# Side-chain replacements in a nanobody directed at L-dopachrome isomerase

The target was an L-dopachrome isomerase from Cyanophyceae, possibly a single domain of the full protein. Its site combined one face of a helix, neighboring β-strands and their loops, a largely nonpolar surface with exposed backbone along a strand edge. All structures and binding effects described here were inferred by computation, not observed.

Target sequence: MPLIKLQTPLKPEPAAVEALLKSLSAALAKQVGKLEAYVMTAFEGGIPMTFAGSGDPCCYVEIKIDTPTA

Starting nanobody: QVQLQESGGGLVQAGGSLTLSCAVSGLTGVLLVAGWFRQAPGKEREFVAAIAWFFGNTYYTDSVKGRFTISRDNAKNTVFLQMNSLKPEDTAVYYCAAITTRRGIRVLDKRSYNYWGQGTQVTVSS

Predicted complex (target, then binder):
Amino acid sequence: MPLIKLQTPLKPEPAAVEALLKSLSAALAKQVGKLEAYVMTAFEGGIPMTFAGSGDPCCYVEIKIDTPTA
Amino acid sequence: QVQLQESGGGLVQAGGSLTLSCAVSGLTGVLLVAGWFRQAPGKEREFVAAIAWFFGNTYYTDSVKGRFTISRDNAKNTVFLQMNSLKPEDTAVYYCAAITTRRGIRVLDKRSYNYWGQGTQVTVSS
Repeated sequence: MPLIKLQTPLKPEPAAVEALLKSLSAALAKQVGKLEAYVMTAFEGGIPMTFAGSGDPCCYVEIKIDTPTA
Repeated sequence: QVQLQESGGGLVQAGGSLTLSCAVSGLTGVLLVAGWFRQAPGKEREFVAAIAWFFGNTYYTDSVKGRFTISRDNAKNTVFLQMNSLKPEDTAVYYCAAITTRRGIRVLDKRSYNYWGQGTQVTVSS
């Protein structure tokens, strides 16, 4: 199942997170040519993060495209 | 093909105001961050301002805080930079920049930005 997971130290409003996840879900389904019914998206906010040793504003996006196995 | 088209640059006197616009078209991924960088002659391109597209969080370099405001129009995929109380040191080519879906993102780092406009000249005379 295709998955996009976004991680950030930000704590945005739930409605903004929902809008982002819906946009990512539709975009991933279109990009990989799969039915959206098989797409998963997830958000993890409010977590401590660094990038290159810096606490400057950052975000990580994990993209996983694999077929489920029985 | 993603295209970023800046407009609104020009010549203005110190203390004046300008509004820059950047229309983003041809998106093949989700727009995560839109921002502005600037480059004065003989200097490196530097961060000015950015907005987290879905969340609305804004970020500014210290020299423009209180004078510049970044905003966006979600329906038109357009980012704006309102520049007030302009100073001669604000003279530069201003570049619109965008981050679409990618793994690691540092909002203040020009190397995180996937797409760039051609730039618009802002000249502030004394």

Numbering runs sequentially along each chain, without an antibody scheme. The nanobody's CDR1 and CDR2 loops met the target's helix and nearby loops, while CDR3 paired with the strand edge. Each mutant was built on the working design, the best so far, and every replacement was in the binder.

Mutant 1. Val30→Thr + Arg106→Glu altered a CDR1 contact with target Ser23 and Leu24 and a CDR3 contact with target Phe51. Per the model, the pair probably impaired recognition severely. No reliable binding mode emerged. Threonine brought polarity to a partly greasy contact and glutamate placed negative charge near target Asp56; either might have been responsible.

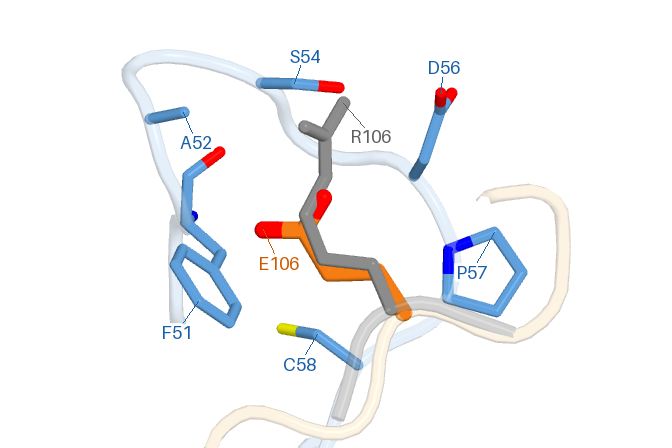
Arg106→Glu overlaid on the earlier pose near target Phe51 and Asp56, with the old side chain gray, the new one orange and target residues blue. The close-ups each come from a single predicted structure, whose polar contacts are dashed; the discussion ignores those that don't recur across predictions.

Mutant 2. Phe54→Tyr + Asn57→Phe changed CDR2, where Phe54 lay against target Ala19, Leu20 and Ser23, and Asn57 against target Leu10. Predicted binding placed this mutant above the starting nanobody, and it became the working design. Tyr54 kept the helix contacts and added a hydrogen bond to target Ser23, while Phe57 spread across target Leu10, Lys11 and Pro12. Both the hydroxyl and the broader nonpolar cover plausibly helped.

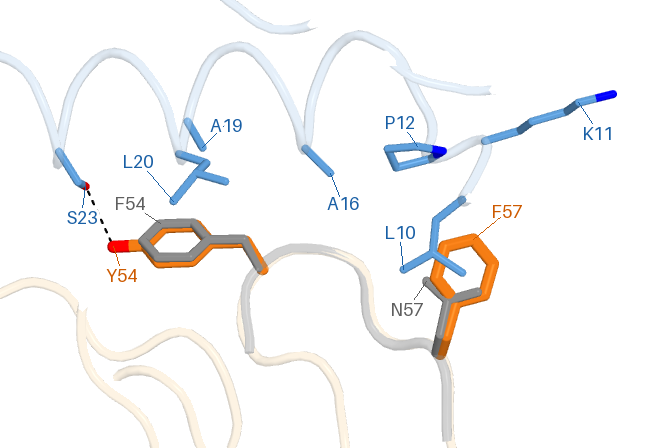
Phe54→Tyr + Asn57→Phe with target Leu10, Lys11, Pro12, Ala19, Leu20 and Ser23.

Mutant 3. In Ile105→Ala + Leu108→Arg, the isoleucine had rested on target Cys59 and bonded to its backbone, and the leucine had covered target Asp56 and Pro57. The expected effect was to weaken binding. Ala105 only grazed the strand, Arg108 found no stable partner, and binder Arg103 lost its backbone bond to target Val61. Nonpolar bulk may have helped hold the strands together.

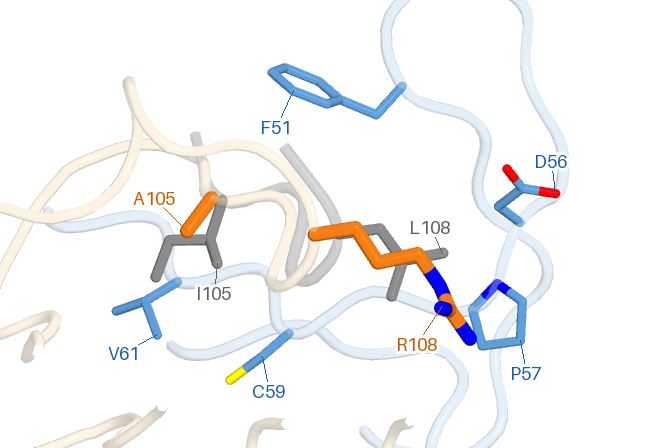
Ile105→Ala + Leu108→Arg with target Asp56, Pro57, Cys59 and Val61.

Mutant 4. Tyr54→Phe + Phe57→Ser exchanged the residues that bonded to target Ser23 and covered target Leu10 through Pro12. The computed effect on binding was unfavorable. Phe54 kept its packing without the hydrogen bond, and Ser57 hardly reached target Leu10. Binder Phe55 picked up that leucine, apparently without making up the loss.

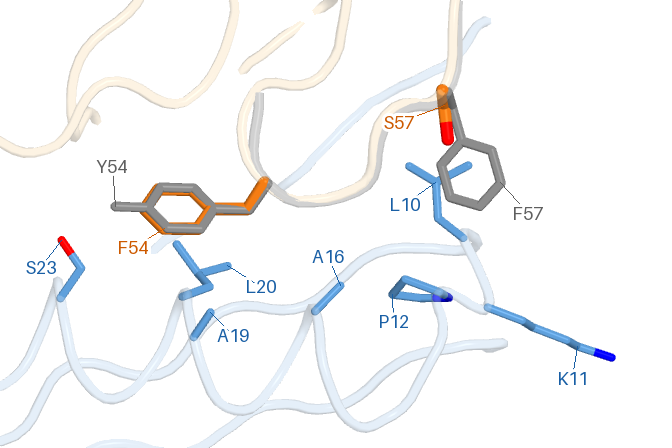
Tyr54→Phe + Phe57→Ser with target Leu10, Lys11, Pro12 and Ser23.

Mutant 5. Val30→Lys + Tyr54→Phe involved two helix contacts, the valine against target Ser23 and Leu24 and the tyrosine bonded to that serine. Once these were made, the modelled interaction was badly undermined. The nanobody could not be placed with confidence. Since phenylalanine at position 54 had allowed a defined complex before, the charged lysine beside target Leu24 was the likelier cause.

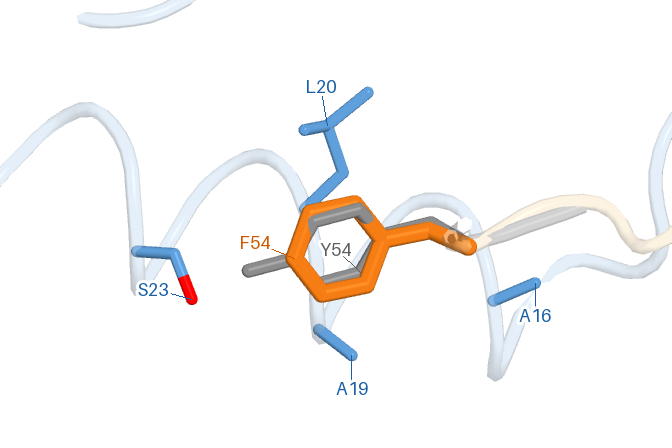
Tyr54→Phe overlaid on the earlier pose with target Ala19, Leu20 and Ser23.

Mutant 6. Tyr54→Leu + Arg103→Ile replaced the ring on the helix and an arginine that, in the working design, lay against target Tyr60, hydrogen-bonded to it and paired with the backbone of target Val61. The model suggested greatly impaired recognition. No dependable pose remained, perhaps because both loops had lost a side-chain hydrogen bond and a flat packing surface.

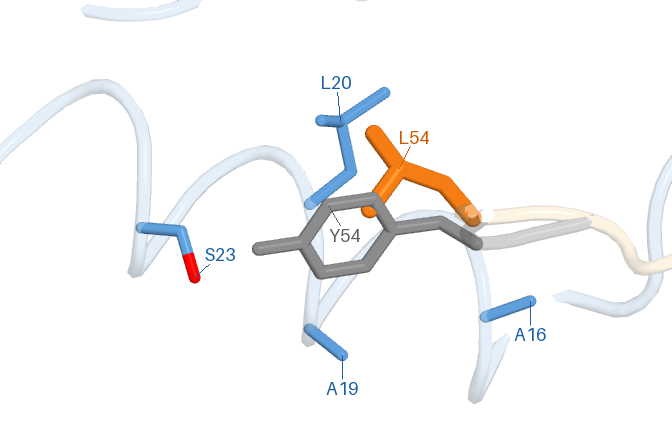
Tyr54→Leu overlaid on the earlier pose with target Ala16, Ala19, Leu20 and Ser23.

Mutant 7. Gly104→Phe + Arg106→Ser changed a glycine that just brushed target Phe51 and Cys59 and an arginine that leaned on Phe51. The prediction placed the pair above the working design, and both were carried forward. Phe104 settled against target Phe51 and Tyr60, and Ser106 kept the Phe51 contact. The new ring probably filled vacant space beside these aromatics, though the serine's share was not isolated.

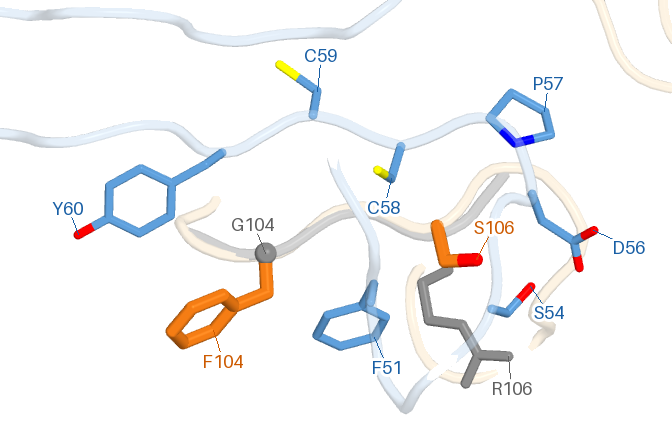
Gly104→Phe + Arg106→Ser with target Phe51, Cys59 and Tyr60.

Mutant 8. Phe57→Met + Arg103→Ile altered the cover over target Leu10 through Pro12 and the contacts with target Tyr60 and Val61. The predicted result was much weaker binding. Met57 no longer reached target Lys11. Ile103 kept the packing and backbone pairing but could not hydrogen-bond to target Tyr60. These modest losses only partly explained so large a decline.

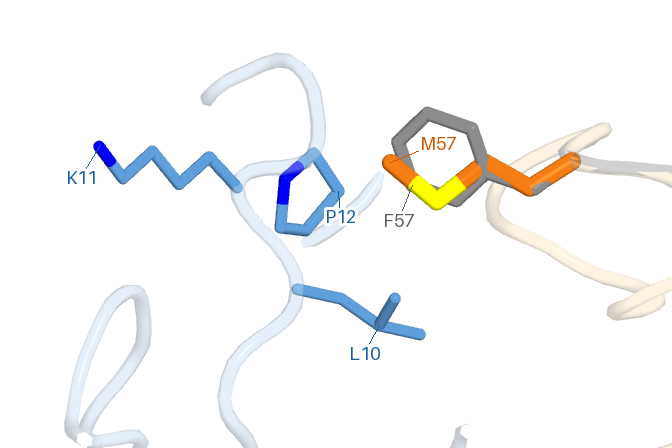
Phe57→Met with target Leu10, Lys11 and Pro12.

Mutant 9. In Tyr59→Phe + Thr101→Val, the tyrosine had rested on target Pro57, and the threonine had lain at the fringe of target Leu24, Val61 and Ile63. The calculated effect on binding was favorable, making this the working design. Phe59 added contact with target Leu10, while Val101 remained peripheral, now also near target Ile4. Each replacement removed a hydroxyl from nonpolar surroundings, which probably lowered the cost of shedding water.

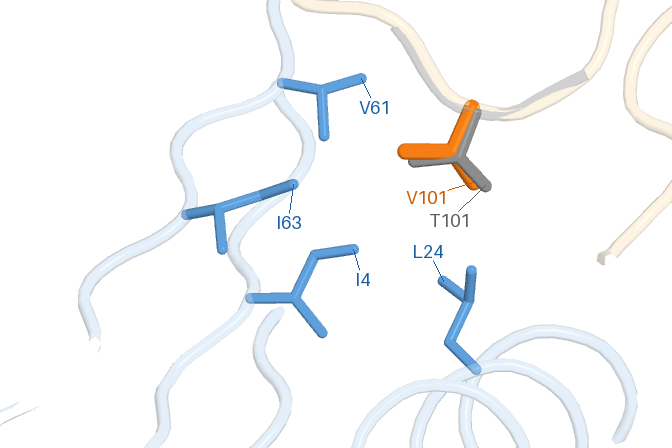
Thr101→Val with target Ile4, Leu24, Val61 and Ile63.

Mutant 10. Tyr54→Trp + Ile105→Phe enlarged the residues that met the target's helix at Ser23 and its strand at Cys59. With these in place, the predicted interaction was weakened. Trp54 lost the serine hydrogen bond, while Phe105 kept the isoleucine's contacts. Binder Phe104 gained target Cys58 and Cys59, but binder Ser106 left target Phe51 and binder Leu108 left target Pro57, suggesting that the added bulk shifted CDR3.

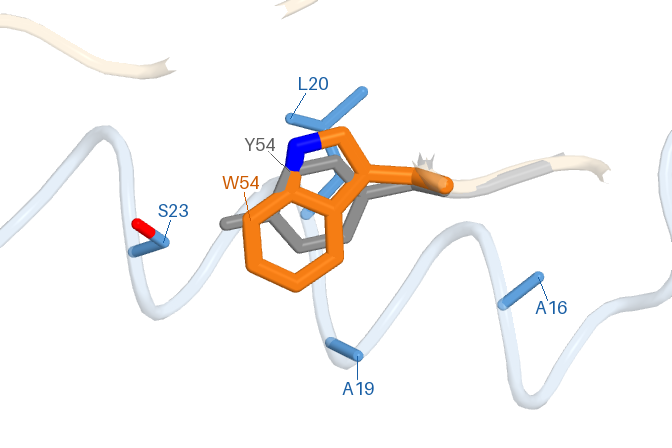
Tyr54→Trp with target Ala16, Ala19, Leu20 and Ser23.

Mutant 11. Phe55→Leu + Arg103→Ile replaced a ring nestled among target Pro12, Ala16, Val17, Leu20 and Phe43, along with the arginine at target Tyr60 and Val61. Per the model, recognition probably suffered heavily. No trustworthy complex was obtained. Leucine may have underfilled the hollow, but Arg103→Ile had accompanied steep declines before, so the cause remained ambiguous.

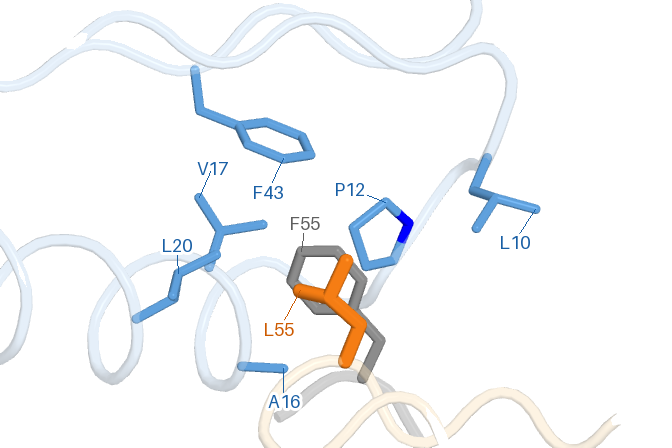
Phe55→Leu with target Pro12, Ala16, Val17, Leu20 and Phe43.

Mutant 12. Phe57→Ser + Arg103→Gly shortened the residues lying over target Leu10 through Pro12 and against target Tyr60. Computed binding fell far below that of the working design. Ser57 only skimmed target Leu10, and Gly103 kept just the backbone bond to target Val61. Binder Phe104 gained target Cys58, while binder Ser106 lost target Phe51. Backbone pairing apparently could not compensate for the missing side chains.

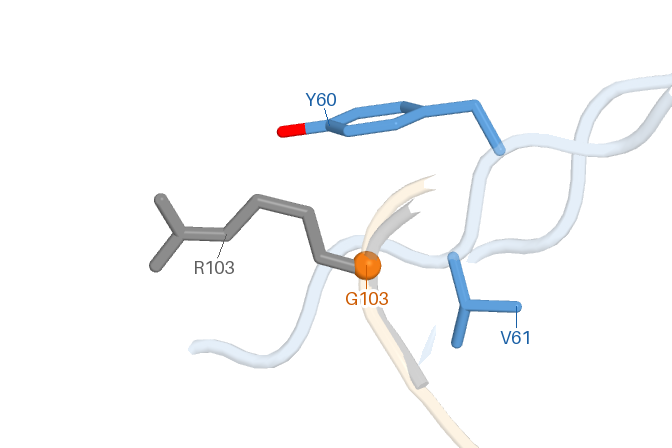
Arg103→Gly with target Tyr60 and Val61.

Mutant 13. Arg102→Leu + Phe104→Leu changed an arginine marginally near target Val61 and the ring against target Phe51 and Tyr60. The pair was expected to weaken binding greatly. Leu102 reached target Ile4, Leu24 and Glu62, and Leu104 traded Tyr60 for Val61. Binder Ile105 gained a backbone bond to target Tyr60, but binder Arg103 lost its hold on Tyr60 and Val61, and CDR2 contacts shifted too. The new contacts seemed to come at the cost of the original strand alignment.

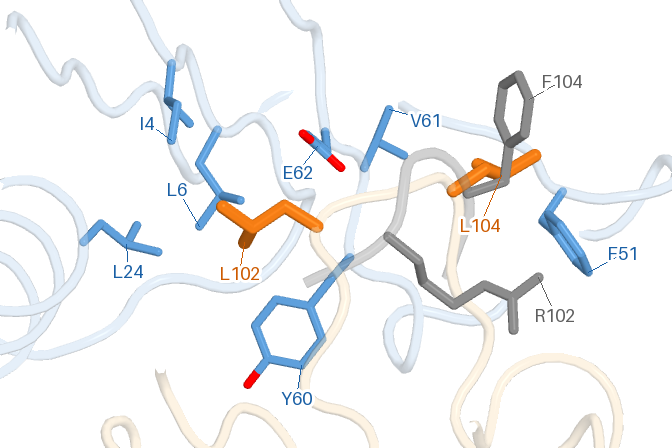
Arg102→Leu + Phe104→Leu with target Ile4, Leu24, Phe51, Tyr60, Val61 and Glu62.

Mutant 14. In Phe59→Val + Ser106→Tyr, the phenylalanine had bridged target Leu10 and Pro57, and the serine had touched target Phe51. The modelled effect on binding was strongly unfavorable. Val59 scarcely reached the proline, while Tyr106 still met Phe51. Binder Val107 lost its packing and backbone bond with target Pro57, and binder Leu108 lost target Asp56. Lost support from CDR2 or crowding by the tyrosine may have lifted this end of CDR3.

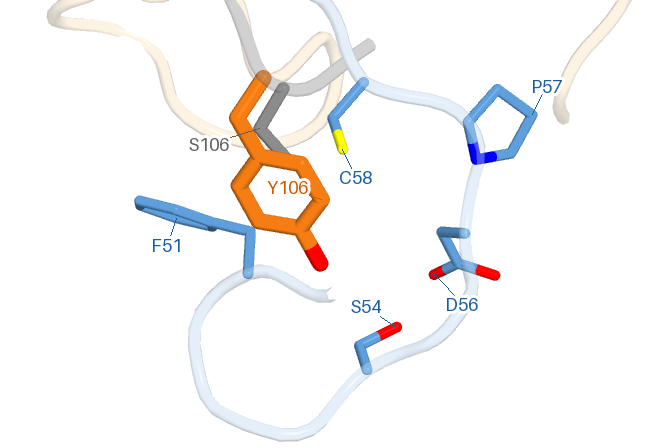
Ser106→Tyr with target Phe51, Asp56 and Pro57.

Mutant 15. Leu32→Val + Arg102→Met involved residues with only glancing contacts, to target Leu20 and Val61 respectively. Once both were made, the predicted interaction was severely undermined. No convincing pose was found, which such faint contacts did not explain. Either residue may have supported the shape of the binder's loops.

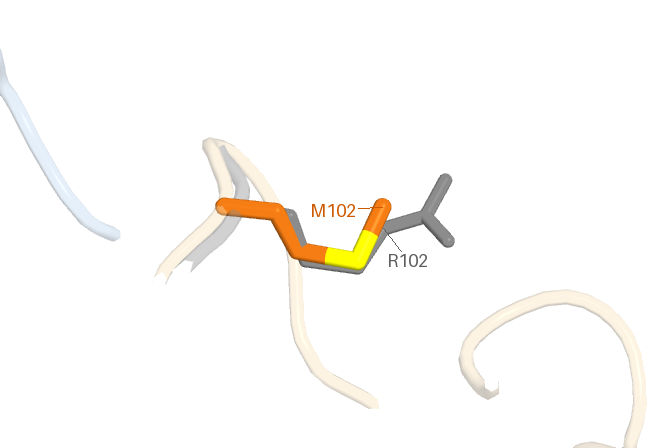
Arg102→Met, with no target residue close enough to be drawn.

Mutant 16. Tyr54→Phe + Leu108→Val trimmed the residues that bonded to target Ser23 and covered target Asp56 and Pro57. The model indicated poorer recognition. Phe54 again lacked the hydrogen bond, and Val108 retained only target Asp56. Either loss could have accounted for the decline.

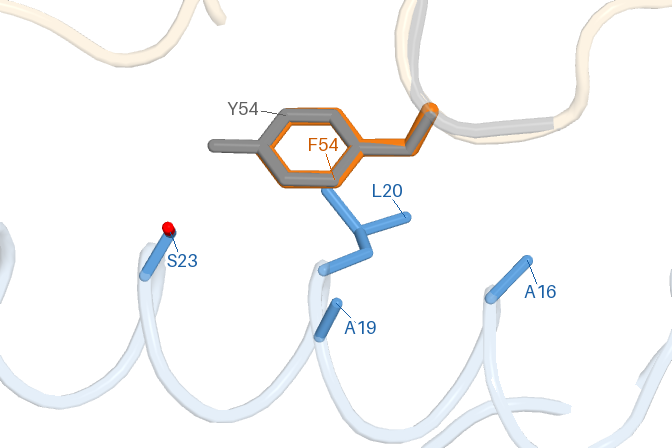
Tyr54→Phe with target Ala19, Leu20 and Ser23.

The best design was mutant 9, carrying Phe54→Tyr + Asn57→Phe + Tyr59→Phe + Thr101→Val + Gly104→Phe + Arg106→Ser. It was predicted to bind far better than the starting nanobody, with a confidently modelled interface.

Final sequence: QVQLQESGGGLVQAGGSLTLSCAVSGLTGVLLVAGWFRQAPGKEREFVAAIAWYFGFTFYTDSVKGRFTISRDNAKNTVFLQMNSLKPEDTAVYYCAAITVRRFISVLDKRSYNYWGQGTQVTVSS

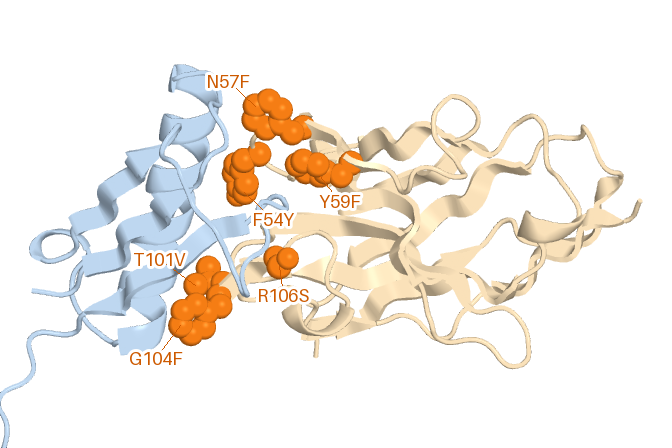
The whole final complex, with the target pale blue, the binder pale orange and side chains differing from the start as orange spheres.

Because replacements came in pairs, preferences at single positions remained inferences. On the helix side, the predictions favored nonpolar Val30 beside target Leu24, Tyr54 hydrogen-bonded to target Ser23, and Phe55 in the hollow by target Leu20 and Phe43. They also favored rings at binder positions 57 and 59, covering target Leu10 through Pro12 and Pro57.

Along the strand, they favored backbone pairing of binder Arg103, Ile105 and Val107 with target Val61, Cys59 and Pro57. This was best supported by arginine's long side chain against target Tyr60, an aromatic ring at binder position 104, a small serine at 106, and medium-sized aliphatic residues at 101, 105 and 108.

The predictions argued against polarity or charge at binder position 30, shrinking the CDR2 rings, replacing Arg102 or Arg103, and putting rings at 105 or 106. Added contact was favored when it left the CDR3 strand pairing in place.